Reading a nanobody interface on a DUF1349 protein

A glutamate sits among the strands of this binding site, an acidic side chain with hydrophobic neighbours. It belongs to the target, a DUF1349 domain-containing protein from Planctomycetia, and the binder is a nanobody.

Target sequence: MSKPQRGGEPLELVGGPLGDLAFQWAGDRYHHQWRFAEQRASVSLLSVESDSETLWPLSPPLQQIHRQSFGDGREVIFGVGMAGRGHWSATFTLVPELKCWIVELACRAAVEPQDLVSTYRLQGQWTAAEEGAFRCDRGPSPLCVEAIGPGSTAELQADLLTIRPQQTAATATTQWAFRLRA

Starting nanobody: EVQLVESGGGLVQPGGSLTLSCAASGFTIRDYKTAWYRQAPGKKRELVAGIYLLGITFYMDSVKGRFTISRDNAKNSVYLQMNSLRAEDTAVYYCATVDIFSPGYFFNEGDVDLWGQGTLVTVSS

Structure prediction before any mutation:
Amino acid sequence: MSKPQRGGEPLELVGGPLGDLAFQWAGDRYHHQWRFAEQRASVSLLSVESDSETLWPLSPPLQQIHRQSFGDGREVIFGVGMAGRGHWSATFTLVPELKCWIVELACRAAVEPQDLVSTYRLQGQWTAAEEGAFRCDRGPSPLCVEAIGPGSTAELQADLLTIRPQQTAATATTQWAFRLRA
Amino acid sequence: EVQLVESGGGLVQPGGSLTLSCAASGFTIRDYKTAWYRQAPGKKRELVAGIYLLGITFYMDSVKGRFTISRDNAKNSVYLQMNSLRAEDTAVYYCATVDIFSPGYFFNEGDVDLWGQGTLVTVSS
Repeated sequence: MSKPQRGGEPLELVGGPLGDLAFQWAGDRYHHQWRFAEQRASVSLLSVESDSETLWPLSPPLQQIHRQSFGDGREVIFGVGMAGRGHWSATFTLVPELKCWIVELACRAAVEPQDLVSTYRLQGQWTAAEEGAFRCDRGPSPLCVEAIGPGSTAELQADLLTIRPQQTAATATTQWAFRLRA
Repeated sequence: EVQLVESGGGLVQPGGSLTLSCAASGFTIRDYKTAWYRQAPGKKRELVAGIYLLGITFYMDSVKGRFTISRDNAKNSVYLQMNSLRAEDTAVYYCATVDIFSPGYFFNEGDVDLWGQGTLVTVSS
């Protein structure tokens, strides 16, 4: 089994048609990005991170990450970190048989969170699809992002995508999730 | 009291089927990653199958296609349906939960928060 990545070391998972997911250290936490190779224009999702003084960051503050392989061919990147009085966890699962990434986020805090969100700056021509979903034409097939699971919502304003849980509570685990599908 | 209790083990013939149950008490099982492990006599304990918070499931190659993990949130329980059993499936089967804030996944026994007592499955003619 792989050992957890120490802070500061980059990590990349090559997803082929599903794009590459790369983590890079940026001060006190990772930022991450999906990139998709296209002939004339980049298509990407870049996480928008907050600084160390922000109590409820714009994205889960990932300070340790590690990659694991499953016996069924799936690949997972775990991330964990802290900000203010909260503790966050994230999993980024490459699911080849479903042609998607599944991203699951969680936060536990002793106080009511003021905001829990995952924030991405998008590159490419992104438009609304069905309710709560957004698509980007990228050549061979459209790329879709959508909130999944109970209570998760997604919004796009200009090039800024946010995914949020619908309800939060002190001392309980709050969860939200999204899927990136090719 | 916070605990996991496995049940459903027993003696079964090769090719047979068995359903294991894991009941959680003192906490809500859907808020945790849950896995089945097994330990054959004289062997290291190994992961068998796992289920994520949203119900996404994962299997080790040795059991994929034959075993199915599932969760019933109303009964606060996780199940392992074992079909097409083989002699090498003989083991004590353990239910385990993993803290979602651990840097490891449930492939690392050191990250396991809680183990059940185990239930014996014997596959023999």

All structures and binding outcomes here are computed predictions, and none has been measured. Residues are numbered sequentially along each chain, not by an antibody scheme, and belong to the binder unless assigned to the target. Each mutant is compared with the parent sequence, the best design up to that point.

1. Problem: Asp31 grazes target Gln175, Phe58 rests on target Phe70, and Phe101 lies among the target's His87, Trp88, Ser89, Ala106, Cys107, Arg108 and Thr173. What do Asp31Glu, Phe58Asp and Phe101Tyr do? Solution: The mutant is expected to be a weaker binder and is set aside. It has no reliable pose, but making two phenylalanine contacts more polar plausibly costs hydrophobic packing.

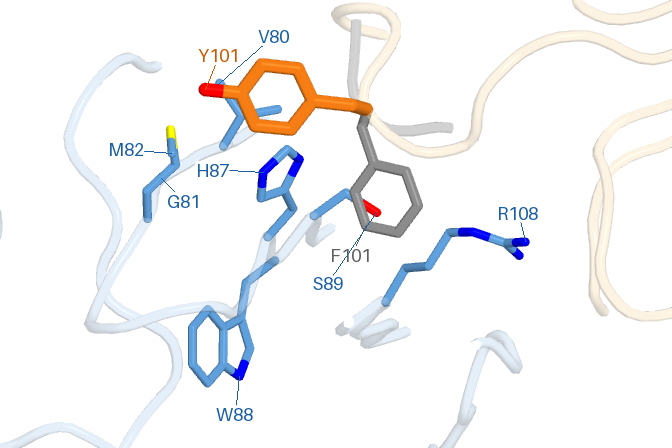
Phe101Tyr, with the old side chain gray, the new one orange, and target residues including His87, Trp88 and Arg108 blue. Dashes in these pictures mark polar contacts in a single prediction; some don't hold up in repeat predictions, and the text doesn't count them.

2. Problem: Ile56 lies against target Ile102 and Glu104, Pro103 has a backbone hydrogen bond with target His66, and Gly104 brushes target Phe78. How do Ile56Tyr, Pro103Lys and Gly104Phe fare? Solution: A weaker binder is expected, so the parent sequence stays. The complex cannot be modelled with confidence. Larger side chains may crowd the interface, or losing proline and glycine may reshape CDR3.

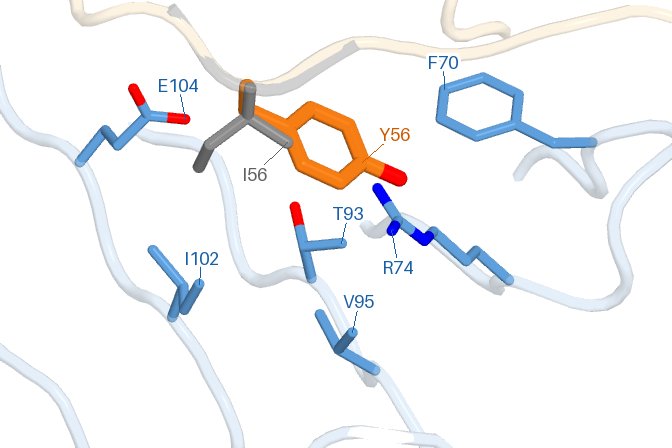
Ile56Tyr laid onto the parent's pose, near target Phe70, Ile102 and Glu104.

3. Problem: Leu54 contacts target Glu104 and Ala177, Gly55 has no lasting partner, and Tyr105 skims target His66 and Gln68. What follows from Leu54Ile, Gly55Asp and Tyr105Leu? Solution: This mutant is expected to be a stronger binder and becomes the parent sequence. Ile54 adds a backbone hydrogen bond with target Glu104, Leu105 settles against target His66, Gln68 and Phe78, and Asp55 makes no steady contact. Either the bond or the packing could account for the gain.

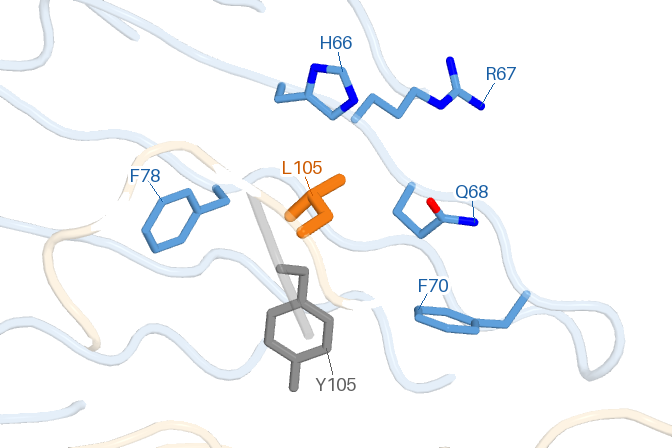
Tyr105Leu beside target His66, Gln68 and Phe78.

4. Problem: Leu53 leans on target Gln175, Asp99 forms a salt bridge with target Arg108, and Pro103 lightly meets target Gln64, Phe78 and Val80. What about Leu53Ile, Asp99Glu and Pro103Asn? Solution: The expectation is a far weaker binder, and it is dropped. No dependable pose shows why. Even conservative mutations alter geometry, and the longer glutamate might misplace the salt bridge.

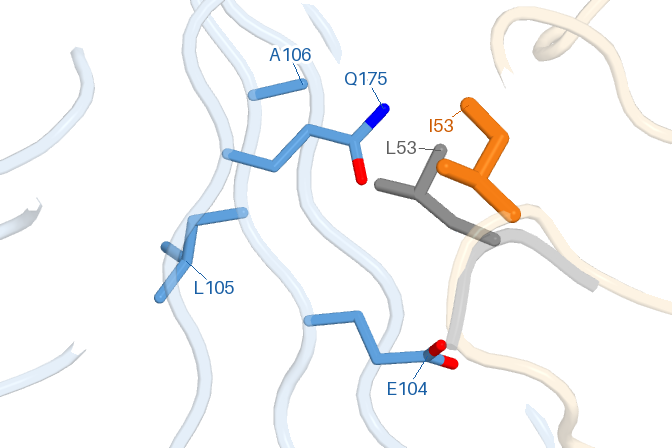
Leu53Ile laid onto the parent's pose, near target Glu104, Ala106 and Gln175.

5. Problem: Ile100 has a backbone hydrogen bond with target Ser89, Leu105 contacts target His66, Gln68 and Phe78, and Phe107 also rests on that glutamine. Where do Ile100Leu, Leu105Tyr and Phe107Asn lead? Solution: A far stronger binder is expected, and all three mutations carry forward. Leu100 keeps the backbone bond, Tyr105 lies on target His66 and Phe78, and Asn107 hydrogen-bonds to target Gln68. Elsewhere, Asp31 gains a hydrogen bond to target Thr173, and Leu53 trades target Gln175 for Ser89 and Ala90. This suggests better seating of all three loops, with no single mutation clearly responsible.

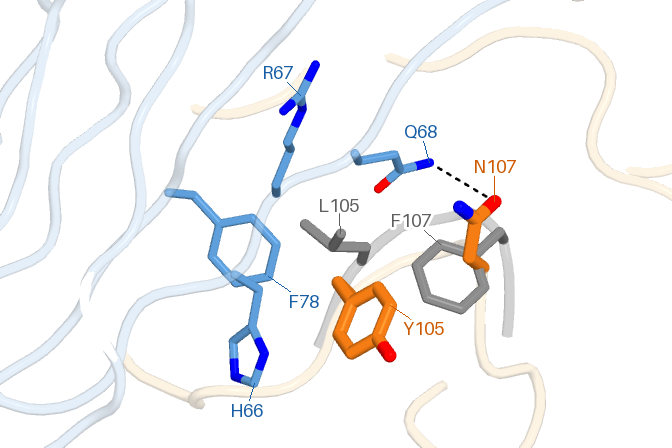
Leu105Tyr and Phe107Asn with target His66, Gln68 and Phe78.

6. Problem: Tyr52 and Asn107 both hydrogen-bond to target Gln68, and Tyr52 also touches target Phe70, Val76 and Thr91. What happens with Tyr52Val and Asn107Tyr? Solution: The mutant is expected to be a comparable binder, and the parent sequence is retained. Val52 contacts target Phe78 and Thr91, while Tyr107 hydrogen-bonds to target His66 and lies against it and the target's Gln68 and Phe78. The new contacts may offset the lost ones.

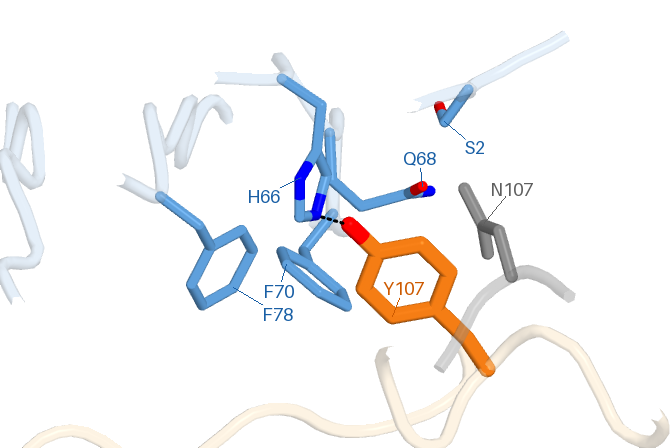
Asn107Tyr among target His66, Gln68 and Phe78.

7. Problem: Ile56 nestles against target Thr93, Ile102 and Glu104, with a backbone hydrogen bond to the last. Ser102 grazes target Val80, and Asn107 bonds to target Gln68. How do Ile56Asp, Ser102Asn and Asn107Gln compare? Solution: They are expected to give a much weaker binder and are discarded. Asp56, Asn102 and Gln107 only just reach target Ile102, Phe78 and Gln68, respectively, and Leu53 slips back to target Gln175. An aspartate probably suits neither the hydrophobic patch nor the nearby target glutamate.

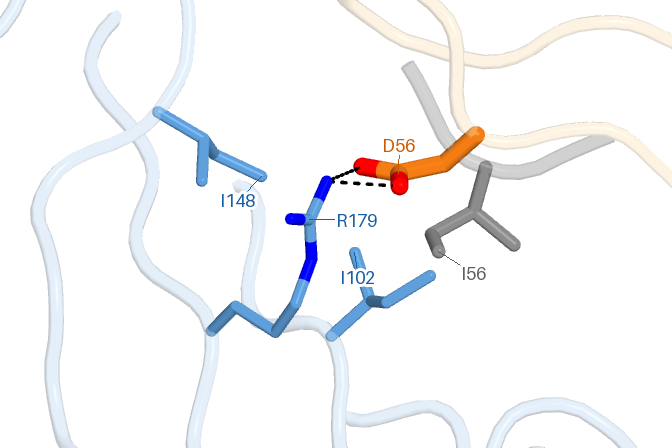
Ile56Asp near target Ile102, Ile148 and Arg179, with the parent laid onto the new pose.

8. Problem: Asn107 hydrogen-bonds to target Gln68, while Asn108 has no steady target partner. What comes of Asn107Asp and Asn108Gly? Solution: The pair is expected to make a stronger binder, which becomes the parent sequence. Asp107 merely brushes target Gln68 and Gly108 stays free, so local contacts do not explain the result. The benefit may lie elsewhere: Arg30 now meets target Gln175, Tyr105 meets target Gln68, and Tyr59 forms a backbone-to-backbone hydrogen bond with target Gly71.

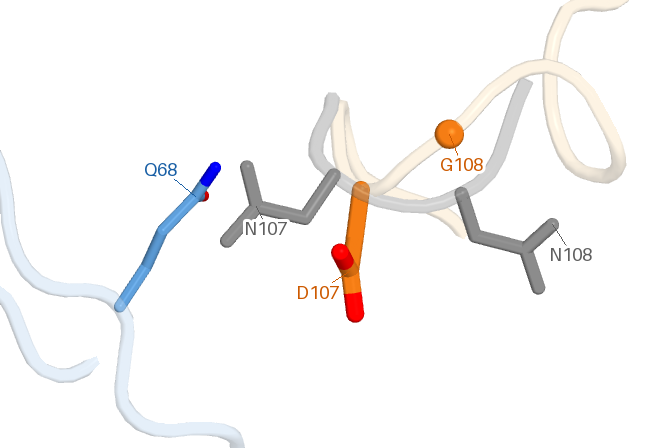
Asn107Asp and Asn108Gly with target Gln68.

9. Problem: Asp31 hydrogen-bonds to target Thr173, and Phe101 spans the target strands carrying Trp88 and Cys107. What is the effect of Asp31Asn and Phe101Leu? Solution: A far weaker binder is expected, and neither mutation is kept. There is no trustworthy pose. Leucine may fail to cover the surface that a flat ring does, although the lost charge at position 31 could also matter.

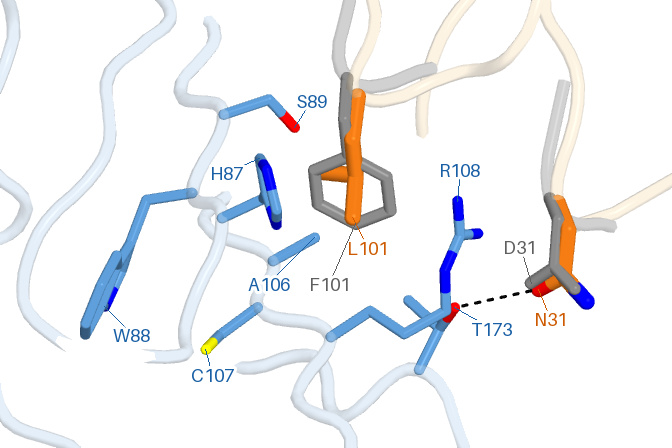
Phe101Leu and Asp31Asn with target Trp88, Arg108 and Thr173.

10. Problem: Lys33 rests on target Phe78, and Leu53 sits among the target's Ser89, Ala90, Thr91, Glu104, Leu105 and Ala106. How does a mutant with Lys33Ile and Leu53His do? Solution: It is expected to be a much weaker binder, so the parent sequence stands. Its placement is uncertain. A polar ring may fit leucine's niche poorly, and isoleucine lacks lysine's reach and charge.

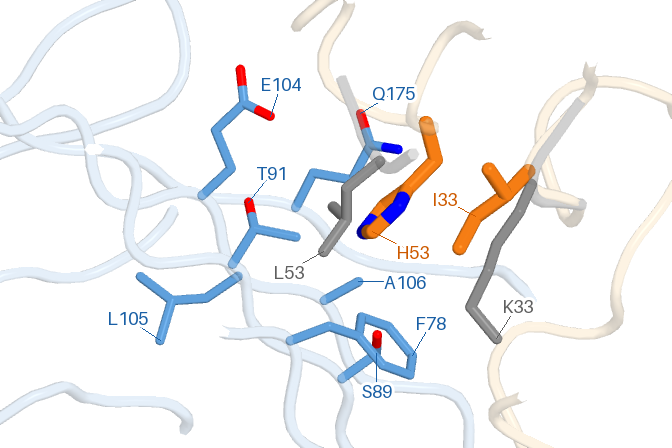
Leu53His and Lys33Ile laid onto the parent's pose, near target Phe78, Ser89 and Glu104.

11. Problem: Phe58 covers target Phe70, Val76 and Thr93, and Pro103 touches target Gln64. What do Phe58Tyr and Pro103Val bring? Solution: The result is expected to be a weaker binder and is not adopted. Tyr58 hydrogen-bonds to target Thr93, and Val103 adds contacts with target His66, Phe78, Gly79 and Val80. However, Arg30 loses its bond to target Gln175, as does Tyr52 to target Gln68. Local gains seem to cost fit elsewhere.

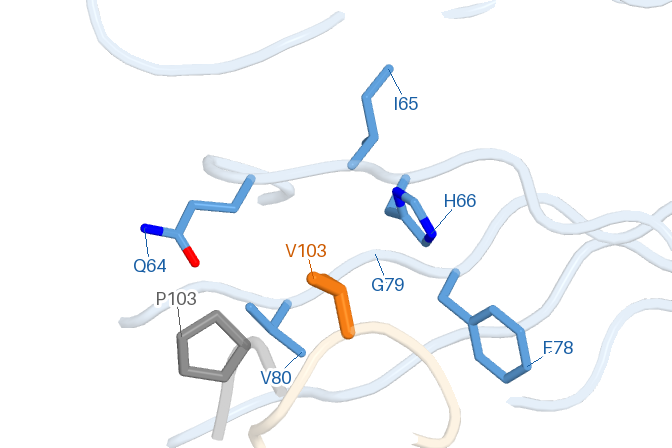
Pro103Val beside target Gln64, His66, Phe78 and Val80.

12. Problem: Lys33 contacts target Phe78, Phe101 occupies the patch around target Trp88, and Tyr105 lies on target His66 and Gln68. What should we make of Lys33Leu, Phe101Tyr and Tyr105Gln? Solution: We expect a far weaker binder and keep the parent sequence. No convincing pose emerges. Phe101Tyr also appears in the first mutant, suggesting that the hydroxyl is unwelcome, but neither case isolates it.

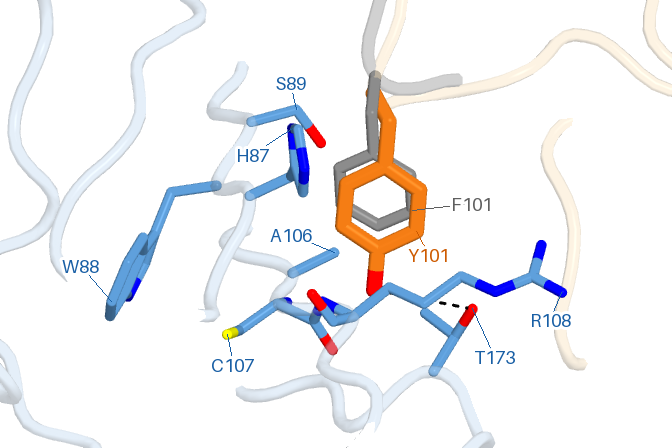
Phe101Tyr among target His87, Trp88, Cys107 and Arg108.

13. Problem: Tyr52 hydrogen-bonds to target Gln68 and presses against target Val76, Phe78 and Thr91, while Gly104 grazes the same phenylalanine. What follows Tyr52His and Gly104Ile? Solution: This mutant, expected to be a much weaker binder, is left behind. His52 scarcely reaches target Thr91 and Glu104, and Ile104 finds no stable partner. Arg30 and Asp31 lose their hydrogen bonds to target Gln175 and Thr173. Histidine may supply too little hydrophobic surface, or CDR3 may need glycine's flexibility.

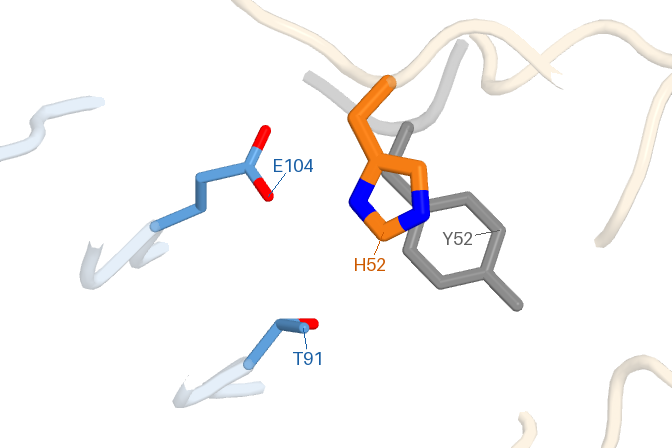
Tyr52His near target Thr91 and Glu104, with the parent laid onto the new pose.

14. Problem: Leu100 and Phe106 make backbone hydrogen bonds with target Ser89 and Gln68, respectively. How do Leu100Arg and Phe106Asp turn out? Solution: The expected outcome is a far weaker binder, and the parent sequence remains. Without a reliable pose, we can only infer that the hydrophobic side chains help hold CDR3 in shape for those bonds.

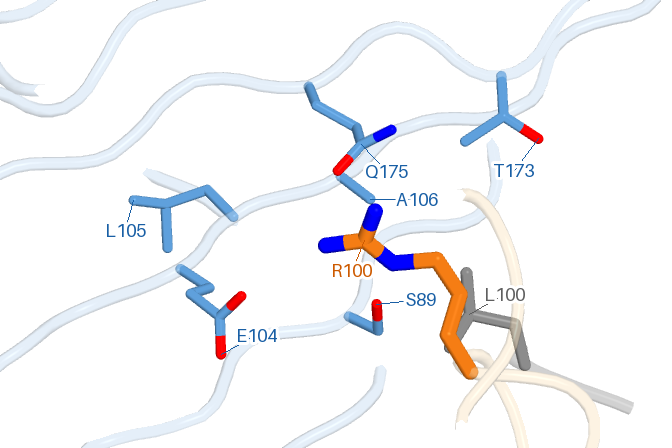
Leu100Arg with target Ser89, Glu104 and Gln175.

15. Problem: Ile54 touches target Glu104 and Gln175, with a backbone hydrogen bond to the former. Tyr59 pairs its backbone with target Gly71, and Pro103 meets target Gln64. What about Ile54Leu, Tyr59Lys and Pro103Val? Solution: Together they are expected to yield a much weaker binder, and none is retained. Leu54 keeps the bond but exchanges target Gln175 for Ile148, Lys59 only skims target Phe70 and Gly71, and Val103 adds target His66 and Val80. Arg30, Asp31 and Lys33 all lose contacts, suggesting that CDR1 sits less well.

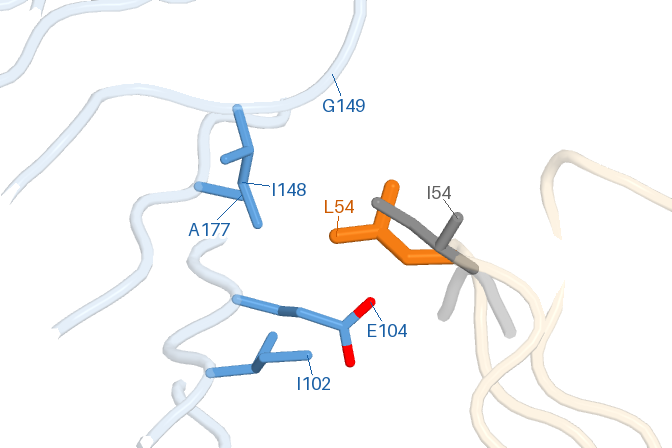
Ile54Leu near target Glu104, Ile148 and Ala177, with the parent laid onto the new pose.

16. Problem: Tyr52 bonds to target Gln68 and covers target Val76, Phe78 and Thr91. Ile54 engages target Glu104 and Gln175, and Tyr105 rests on target His66 and Gln68. Where do Tyr52Asn, Ile54Val and Tyr105Phe take us? Solution: A far weaker binder is expected, leaving the parent sequence unchanged. The pose shifts: Asn52 hydrogen-bonds to target Glu104, Val54 loses its backbone bond, and Phe105 just brushes target Val76. Lys64 gains a salt bridge with target Asp72, which apparently cannot offset these changes and the hydrogen bonds lost by Arg30 and Asp31.

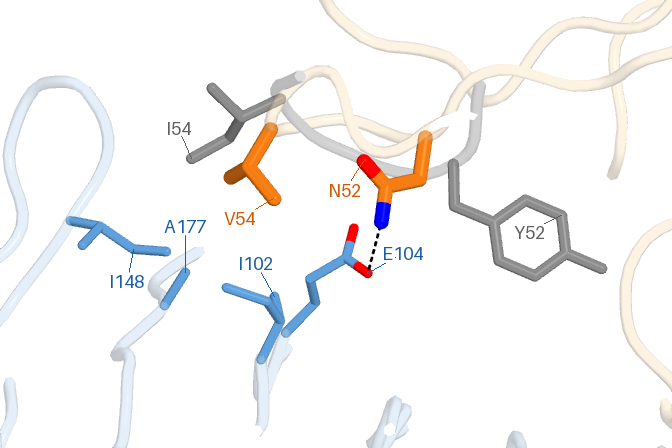
Ile54Val and Tyr52Asn near target Ile102, Glu104 and Ile148, with the parent laid onto the new pose.

The best design overall is mutant 8: EVQLVESGGGLVQPGGSLTLSCAASGFTIRDYKTAWYRQAPGKKRELVAGIYLIDITFYMDSVKGRFTISRDNAKNSVYLQMNSLRAEDTAVYYCATVDLFSPGYFDGEGDVDLWGQGTLVTVSS

It differs from the start by Leu54Ile, Gly55Asp, Ile100Leu, Phe107Asp and Asn108Gly. It is expected to be a far stronger binder than the start, and its interface is modelled with confidence.

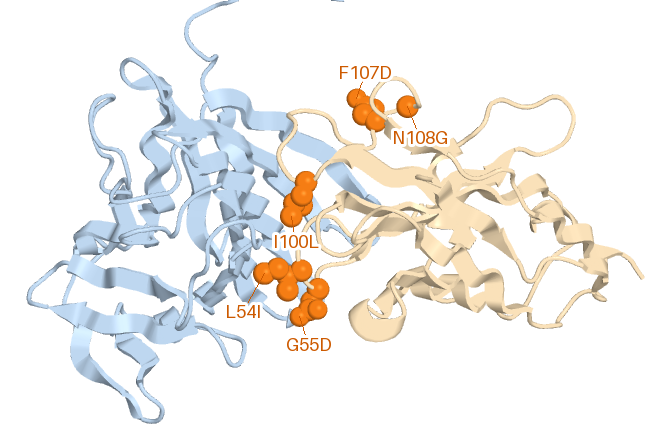
The final complex, with the target pale blue, the binder pale orange, and side chains that differ from the start as orange spheres.

What, then, does this target want? Every mutant combines mutations, so preferences at single positions remain inferences. In CDR2, the predictions favor hydrophobic side chains across the target's strands: Leu53, Ile54, Ile56 and Phe58, supported by backbone hydrogen bonds with target Glu104, Arg74 and Gly71. Position 52 suits tyrosine, with valine tolerated alongside Tyr107.

In CDR3, they favor a plain phenyl ring at 101, Asp99 opposite target Arg108, hydrophobic Leu100 and Phe106, and an intact Pro103 and Gly104. Positions 105 and 107 accept more variety, with the best design carrying tyrosine and aspartate, followed by Gly108. In CDR1, they favor Arg30 and Asp31 hydrogen-bonded to target Gln175 and Thr173, and Lys33 against target Phe78.

The predictions disfavor charges at 56, 58, 100 and 106, histidine or asparagine at 52, and extra local contacts that come at the expense of the CDR1 hydrogen bonds.